A minibinder against hydrogenase 3 maturation protease

The target was hydrogenase 3 maturation protease from Bacteroidota, possibly a single domain of it, and the binder was a helical protein of 68 residues. All structures and binding effects described here were computed, not measured, and may be mistaken.

Target sequence: MLFVGIGNVLKRDDGVGVFISQNLEKNASVDALTVEVSIENYIGKINSLAPEKLILIDCVDFGKDAGYYKLTDLNTMRDFTTNTHNISLGRLKDLFVVDDIKVLGIQPGDVSFGEGLTQDVEKTAFEVLRIITQQLQHKNN

Starting binder sequence: SEREEALRIALRYYYAIADAGDGSEEEDERLLREAREDLEEALPDPEDVEEMMREFRRSLARARRRRQ

Predicted starting complex, target first:
């Protein structure tokens, strides 16, 4: 299973996927890759890693409160949401060798120009990090 | 919270489906039964349980195709 962090750290909460994946990369028990806004440049690398499942961590507009998150099949995300990130990911999916692609979508509060997460989204980012790390602890021991 | 439990259960069973390398249909059905039990204990809304069960079945169907 490979976690892939997507987003723009210069657009407040739009950087949440990158925040999570950069922290996961510090943990040897987790396979993670940070691609920021350039996932299309990493297709070859992702395919060479040959993960059985791909989990894309990205900012998604669910129409919910800031910090809401949901793990969903990429194809279901395309049908449910039409935001620019989801449309781009849907068009790229056929270039991946892996066919099991999920999106861990996080609802932004603020995506204006600037660095740093809003309070609700930052809280969610740490919650997600804890959950992912706890599920993988047995691999170290 | 329900959202936290949903993610925890999803990751547990996505890893279990990935690790089921010899994947008999009987083992696959056992994994789905266990996943449903965990979801029903954690999620009070039956529609949320069914949504996640659909996701697990999709993931399992993809794993079965790779083994064929």
């Amino acid at each position: 299973m490979l976690f892939v962090g997507i987003g723009n750290v210069l657009k407040r909460d739009d950087g949440v996927g990158v925040f999570i994946s950069q922290n996961l990369e510090k943990n040897a028990s987790v396979d993670a890759l940070t691609v920021e806004v350039s996932i299309e440049n990493y297709i070859g690398k992702i395919n060479s890693l040959a993960p059985e499942k791909l989990i894309l961590i990205d900012c998604v507009d669910f129409g919910k409160d800031a910090g809401y998150y949901k793990l969903t099949d990429l194809n279901t995300m395309r049908d449910f949401t039409t935001n620019t990130h989801n449309i781009s990911l849907g068009r790229l999916k056929d270039l991946f060798v892996v066919d099991d692609i999920k999106v861990l979508g996080i609802q932004p509060g603020d995506v204006s120009f600037g660095e740093g997460l809003t309070q609700d989204v930052e809280k969610t980012a740490f919650e997600v990090l804890r959950i992912i790390t706890q599920q993988l602890q047995h691999k170290n021991n | 919270s329900e959202r936290e439990e949903a993610l925890r259960i999803a990751l547990r069973y996505y890893y279990a489906i990935a690790d089921a390398g010899d994947g008999s249909e009987e083992e696959d059905e056992r994994l789905l039964r266990e996943a449903r039990e965990d979801l029903e204990e954690a999620l009070p809304d039956p529609e949320d349980v069914e949504e996640m069960m659909r996701e697990f079945r999709r993931s399992l169907a993809r794993a079965r195709r790779r083994r064929q």

The starting design met the target with its first and third helices. On helix 1, the binder's Leu7, Leu11, Tyr14 and Tyr15 lay across a largely nonpolar surface that included the target's Met1, Phe3, Tyr69, Leu71, Ile131, Ile132 and Leu136. Helix 3 made mostly polar contacts, with the binder's Glu51, Ser59, Arg62 and Arg66 facing the target's Lys53, Lys70, Asp73, Asp99 and Asp100. Each variant was made by mutating the best binder so far, called the template, and was compared with it.

The first mutation, tyrosine 15 to phenylalanine on helix 1, was disfavored by the calculation. The tyrosine had rested against the target's Met1, Leu136 and Lys139. Without its hydroxyl, the ring kept Met1 but exchanged the other partners for the target's Phe3 and Gln135. Contact with Leu136 and Lys139 may have been worth more than what replaced it.

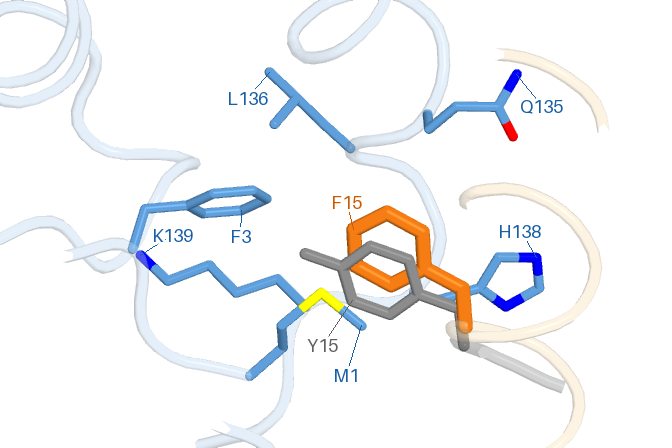
Tyrosine 15 to phenylalanine, with the old side chain in gray, the new one in orange, and target residues including Met1, Phe3, Leu136 and Lys139 in blue. In every panel, a dashed line is a polar contact in that particular model; the text follows the consensus of the predictions, so the two can differ.

With alanine 10 changed to histidine, predicted affinity was much lower. The alanine had only grazed the target's Leu71, whereas the histidine pressed against it. The binder's Tyr14 traded Leu71 for the target's Met1, and its Ser59 lost a hydrogen bond to the target's Lys53. The rigid ring probably fitted poorly and disturbed neighboring contacts.

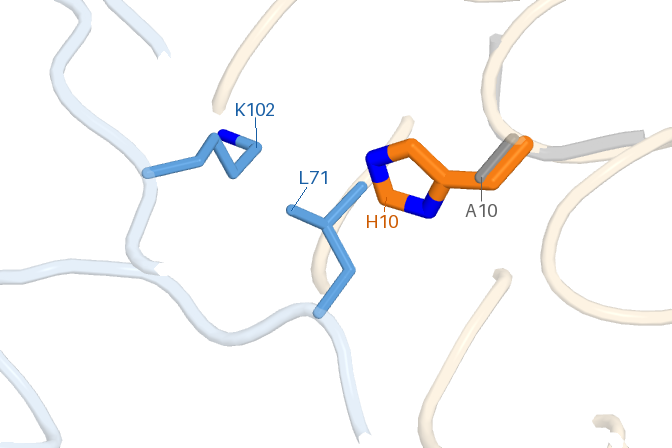
Alanine 10 to histidine, beside the target's Leu71 and Lys102.

Arginine 3 to tyrosine together with leucine 11 to glutamine was strongly disfavored by the calculation, and the binder could no longer be placed reliably. Arg3 had lain against the target's Tyr68 and Tyr69, and Leu11 against its Phe3, Ile132 and Gln135. Burying a polar amide in that greasy patch was a plausible cause, though the mutations were not tested separately.

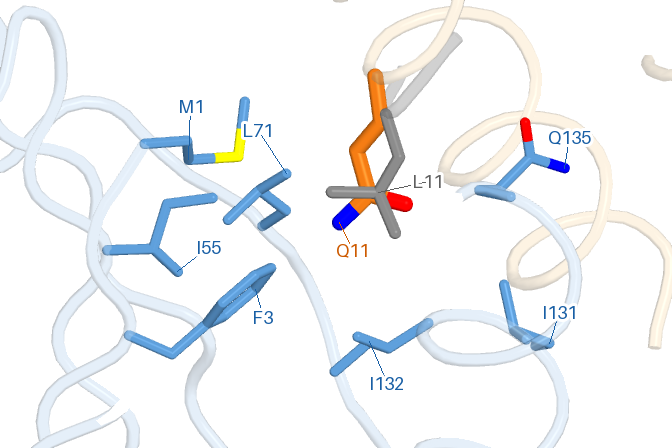
Leucine 11 to glutamine, overlaid on the template's pose, with the target's Phe3, Ile131, Ile132 and Gln135.

Changing glutamate 55 to glycine on helix 3 left predicted affinity about the same. The glutamate had hydrogen-bonded to the backbone of the target's Asp73 while holding its negative charge near that residue's own. Glycine made no lasting contact, so the lost bond and the relieved repulsion may have canceled.

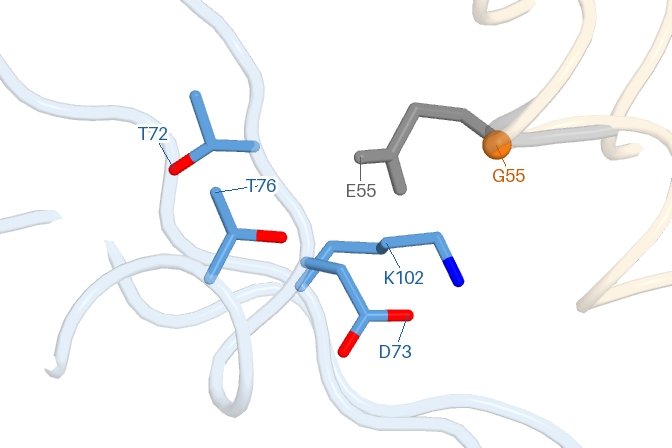
Glutamate 55 to glycine, near the target's Thr72, Asp73 and Lys102.

The calculation was indifferent to arginine 8 to asparagine combined with arginine 62 to tyrosine. Arg8 had brushed the target's Ile131 and Gln135, and the asparagine hydrogen-bonded to Gln135. Arg62 had formed salt bridges with the target's Asp73 and Asp100, while the tyrosine simply lay against its Asp99 and Asp100. The binder's Arg66 also lost its salt bridge to Asp99. Either gains balanced losses, or these interactions mattered little.

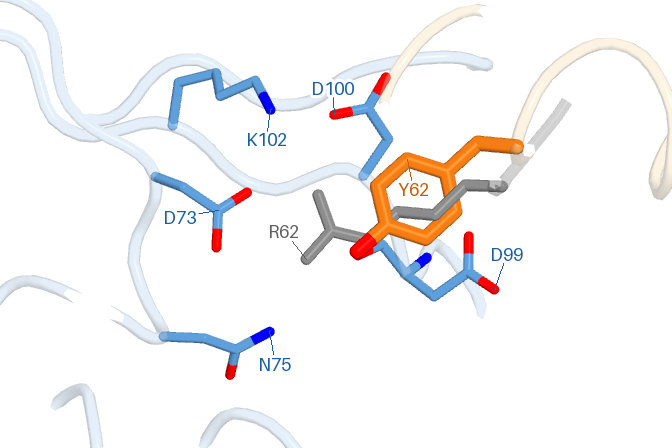
Arginine 62 to tyrosine, with the target's Asp73, Asp99, Asp100 and Lys102.

Tyrosine 14 to serine lowered predicted affinity. The ring had covered the target's Leu71 and lain along its Lys53 and Lys102, whose long carbon chains offer nonpolar surface. Serine reached only Lys53, and its hydrogen bond there apparently did not repay the lost packing.

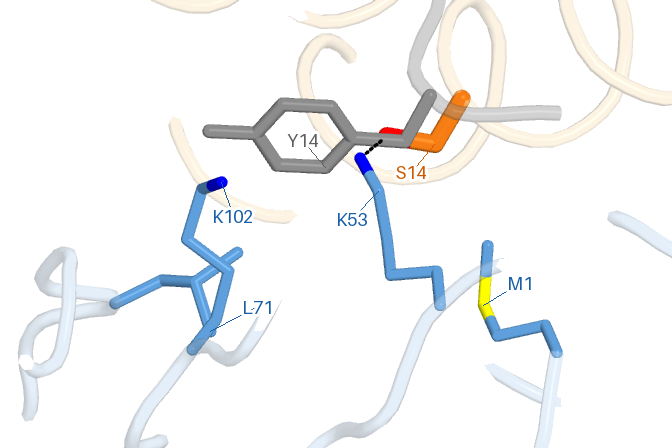
Tyrosine 14 to serine, among the target's Met1, Lys53, Leu71 and Lys102.

Predicted affinity was also lower for arginine 66 to isoleucine, near the end of helix 3. The salt bridge to the target's Asp99 disappeared, and isoleucine found no partner. A branched nonpolar residue seemed ill suited to this acidic edge, although the same bridge had been lost earlier without a net penalty.

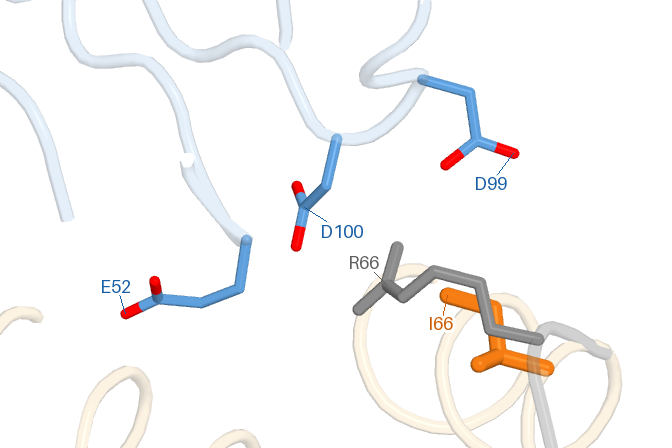
Arginine 66 to isoleucine, facing the target's Glu52, Asp99 and Asp100.

The calculation disfavored serine 59 to histidine. Both residues hydrogen-bonded to the target's Lys53 and Asp100, so the contacts did not explain the result. The larger ring may have been cramped between the two proteins.

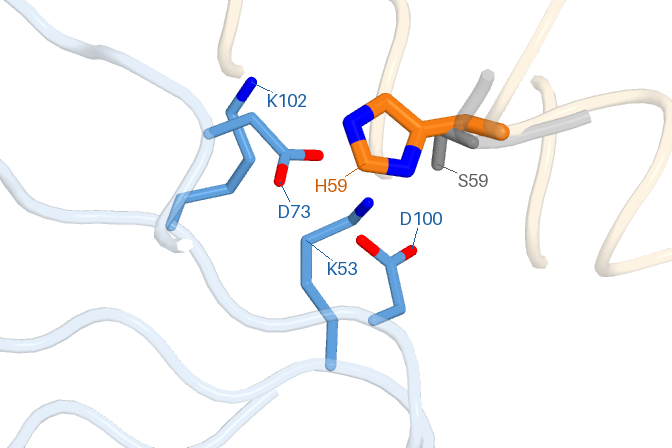
Serine 59 to histidine, with the target's Lys53, Asp73, Asp100 and Lys102.

Tyrosine 15 to leucine was favored by the calculation, and this variant became the template. Unlike phenylalanine, leucine preserved the tyrosine's contacts with the target's Met1, Leu136 and Lys139. The binder's Arg8 also settled against the target's Gln135, while its Arg3 left the target's Tyr68. A compact aliphatic side chain probably fitted this nonpolar spot better than either ring.

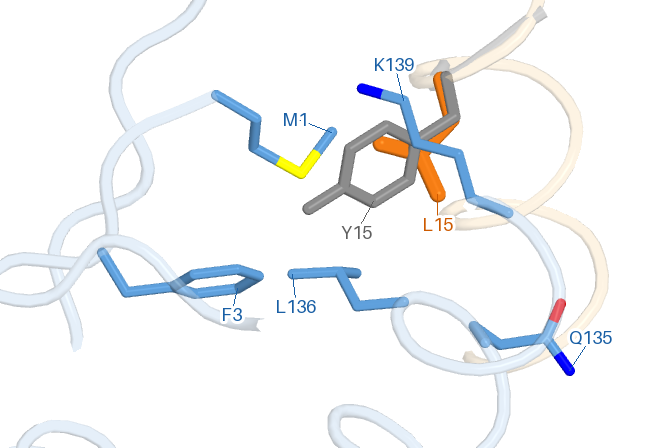
Tyrosine 15 to leucine, against the target's Met1, Leu136 and Lys139.

For glutamate 55 to aspartate, predicted affinity was higher, and the mutation was carried forward. In the template, the glutamate had only skimmed the target's Thr72, Asp73 and Lys102. The shorter aspartate, though still near the negative Asp73, formed a salt bridge with Lys102, and the binder's Arg58 paired with Asp73. This better matching of charges seemed to outweigh the loss of contact between the binder's Leu7 and the target's Leu71, and between its Arg66 and the target's Asp99.

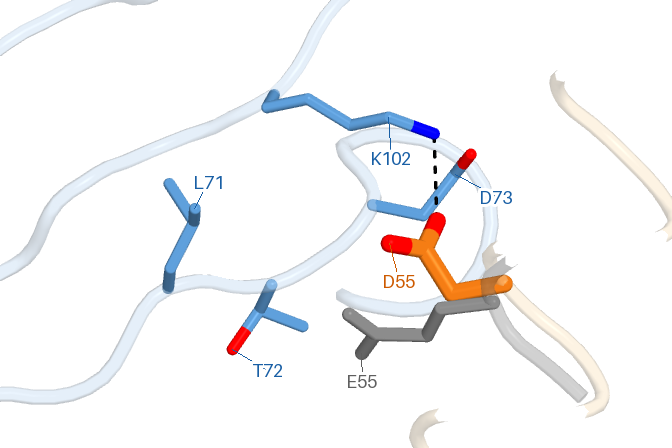
Glutamate 55 to aspartate, near the target's Thr72, Asp73 and Lys102.

Arginine 12 to lysine with alanine 18 to glutamate raised predicted affinity, and both mutations entered the template. Position 12 made only glancing contact with the target's Gln135 before and after. Ala18 had scarcely reached the target's Glu52, whereas the glutamate lay against Met1 and Glu52, despite the matching charge. The binder's Arg67 gained a salt bridge to Glu52, and its Arg66 regained the one to the target's Asp99. These contacts may have helped, but neither mutation could be credited alone.

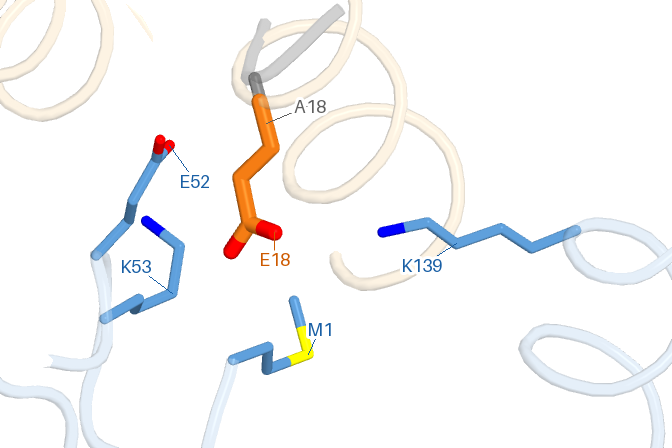
Alanine 18 to glutamate, with the target's Met1, Glu52, Lys53 and Lys139.

Arginine 62 to phenylalanine made little difference to predicted affinity. The ring stayed against the target's Asp99 and Asp100 but gave up the salt bridges to its Asp73 and Asp100 and a hydrogen bond to the Asp99 backbone. The binder's Arg67 also parted from the target's Glu52. Exposed salt bridges compete with water, and the arginine had sat near the target's positive Lys102, so its net contribution may have been small.

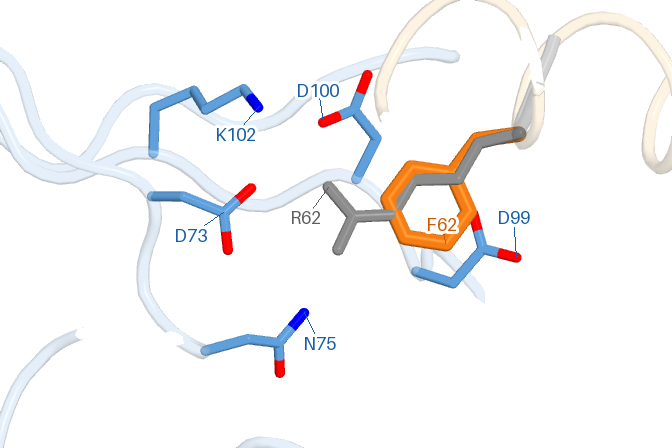
Arginine 62 to phenylalanine, beside the target's Asp73, Asp99 and Asp100.

Alanine 10 to glutamine plus arginine 62 to phenylalanine was neither favored nor disfavored. Where alanine had made no lasting contact, glutamine touched the target's Leu71 and hydrogen-bonded to its backbone. The phenylalanine behaved as before. The binder's Asp55 swapped its salt bridge with the target's Lys102 for hydrogen bonds to Thr72 and the Asp73 backbone, apparently an even exchange.

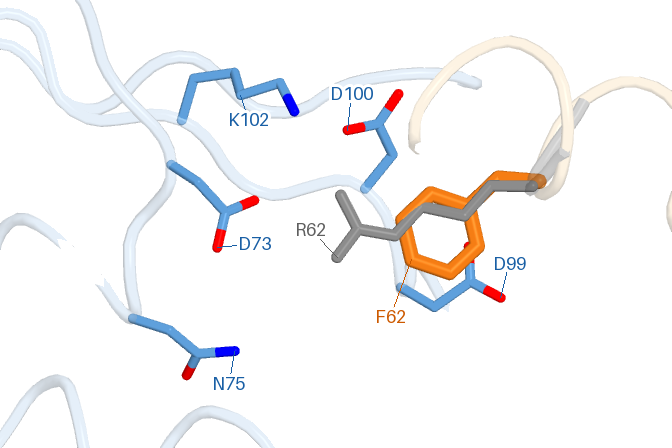
Arginine 62 to phenylalanine in the variant with glutamine 10, near the target's Asp73, Asp99, Asp100 and Lys102.

Pairing glutamate 37 to arginine with arginine 62 to phenylalanine left predicted affinity essentially unchanged. Position 37, on helix 2, did not engage the target with either charge. The phenylalanine again replaced salt bridges with simple contact against the target's Asp99 and Asp100, much as it had alone.

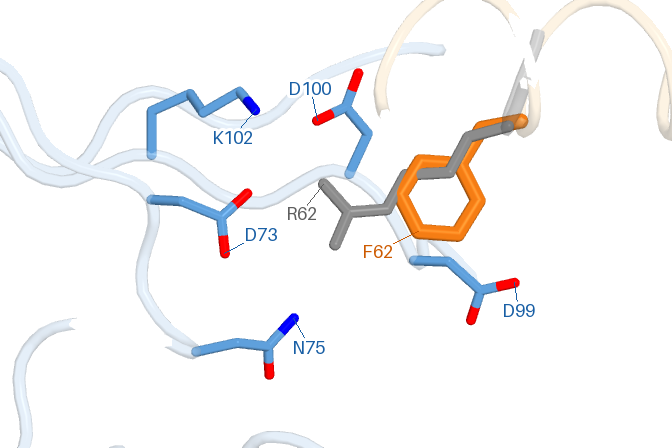
Arginine 62 to phenylalanine in the variant with arginine 37, near the target's Asp73, Asp99 and Asp100.

Alanine 10 to glutamine with tyrosine 14 to leucine was also neutral in the calculation. Leucine lost the tyrosine's contacts with the target's Met1 and Leu71 but, unlike serine, kept both Lys53 and Lys102. The binder's Gln10 and Leu7 now covered Leu71, which may have compensated. On helix 3, Arg58 and Ser59 lost their bonds to the target's Asp73 and Lys53, respectively.

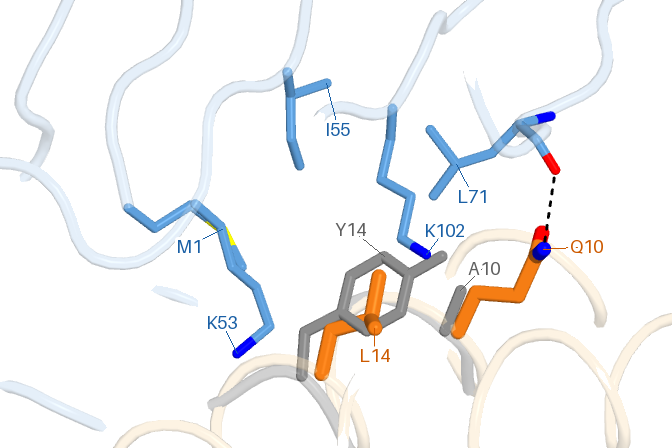
Tyrosine 14 to leucine and alanine 10 to glutamine, with the target's Met1, Lys53, Leu71 and Lys102.

Alanine 10 to glutamine on its own gave about the same predicted affinity as the template. It again bonded to the backbone of the target's Leu71, while the binder's Tyr14 lost the target's Met1 and its Arg58 lost the target's Asp73. The flexible glutamine seemed easier to accommodate than histidine had been in the starting design, but brought no net gain.

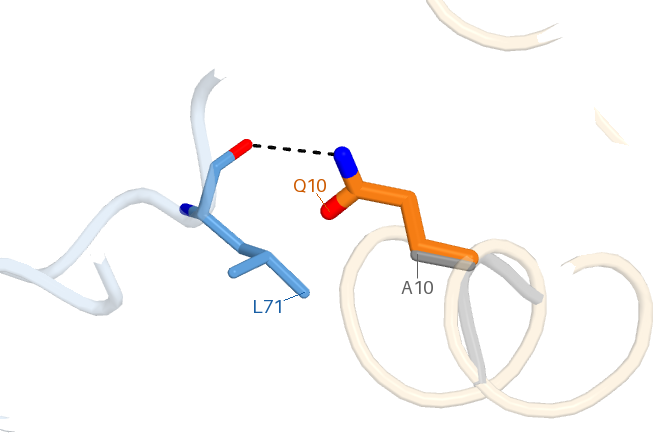
Alanine 10 to glutamine, next to the target's Leu71.

Predicted affinity was far lower for leucine 11 to arginine combined with arginine 58 to lysine, and no dependable binding arrangement emerged. Leu11 had nestled among the target's Phe3, Ile131, Ile132 and Gln135, and Arg58 had paired with its Asp73. Lysine preserved the charge at position 58, so forcing a charge into the nonpolar patch was the likelier cause, though it was not isolated.

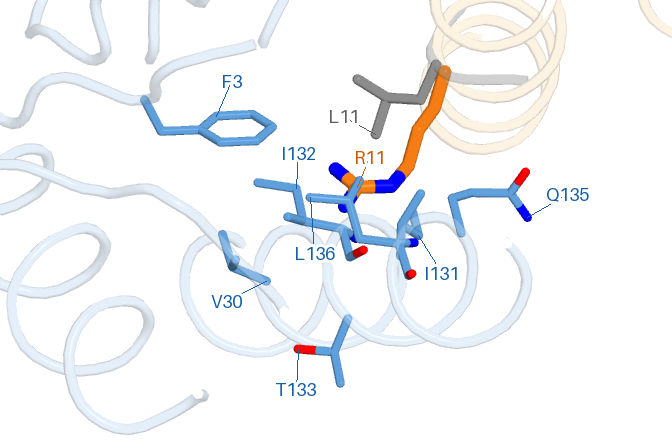
Leucine 11 to arginine, overlaid on the template's pose, with the target's Phe3, Ile131, Ile132 and Leu136.

Glutamate 18 to histidine with arginine 65 to asparagine was disfavored by the calculation. Histidine replaced the repulsion from the target's Glu52 with a hydrogen bond, but lost contact with its Met1. Asparagine gave up Arg65's salt bridge to the target's Asp99, and the binder's Arg67 no longer paired with Glu52. The cost could have come from either mutation.

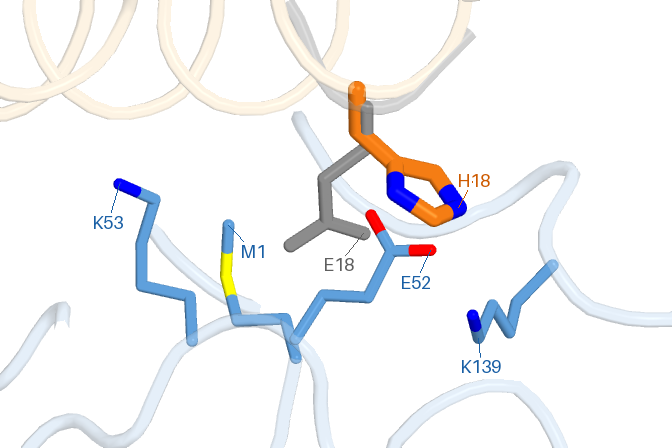
Glutamate 18 to histidine, with the target's Met1, Glu52, Lys53 and Lys139.

The best design therefore carried arginine 12 to lysine, tyrosine 15 to leucine, alanine 18 to glutamate and glutamate 55 to aspartate. Its predicted affinity was much higher than that of the starting design, and its interface was modeled with confidence.

Final binder sequence: SEREEALRIALKYYLAIEDAGDGSEEEDERLLREAREDLEEALPDPEDVEEMMRDFRRSLARARRRRQ

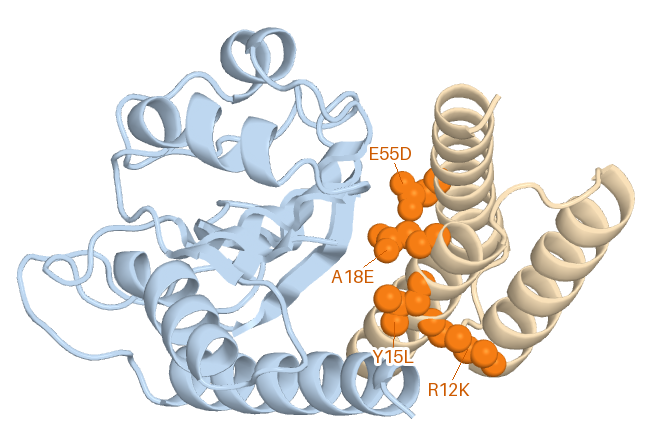
The final complex, with the target in pale blue, the binder in pale orange, and side chains that differ from the start as orange spheres.

Against this target, the predictions favored a nonpolar face on helix 1, formed by binder positions 7, 11, 14 and 15. Leucine suited position 11, over the target's Phe3, Ile131 and Ile132, and both variants that included a polar or charged residue there were strongly disfavored. Position 15 preferred leucine to an aromatic ring against the target's Met1 and Leu136. Position 14 needed enough bulk to span the target's Lys53 and Lys102, with tyrosine serving well and leucine tolerated alongside Gln10. Glutamate 18 was favored together with lysine 12.

On helix 3, the predictions favored aspartate at binder position 55, near the target's Lys102, a small serine at 59, and arginine at 66, toward the target's Asp99. Position 62 accepted an aromatic ring in place of arginine. The changes to avoid were histidine at 10 or 59, serine at 14, phenylalanine at 15, isoleucine at 66 and, most likely, anything polar at 11.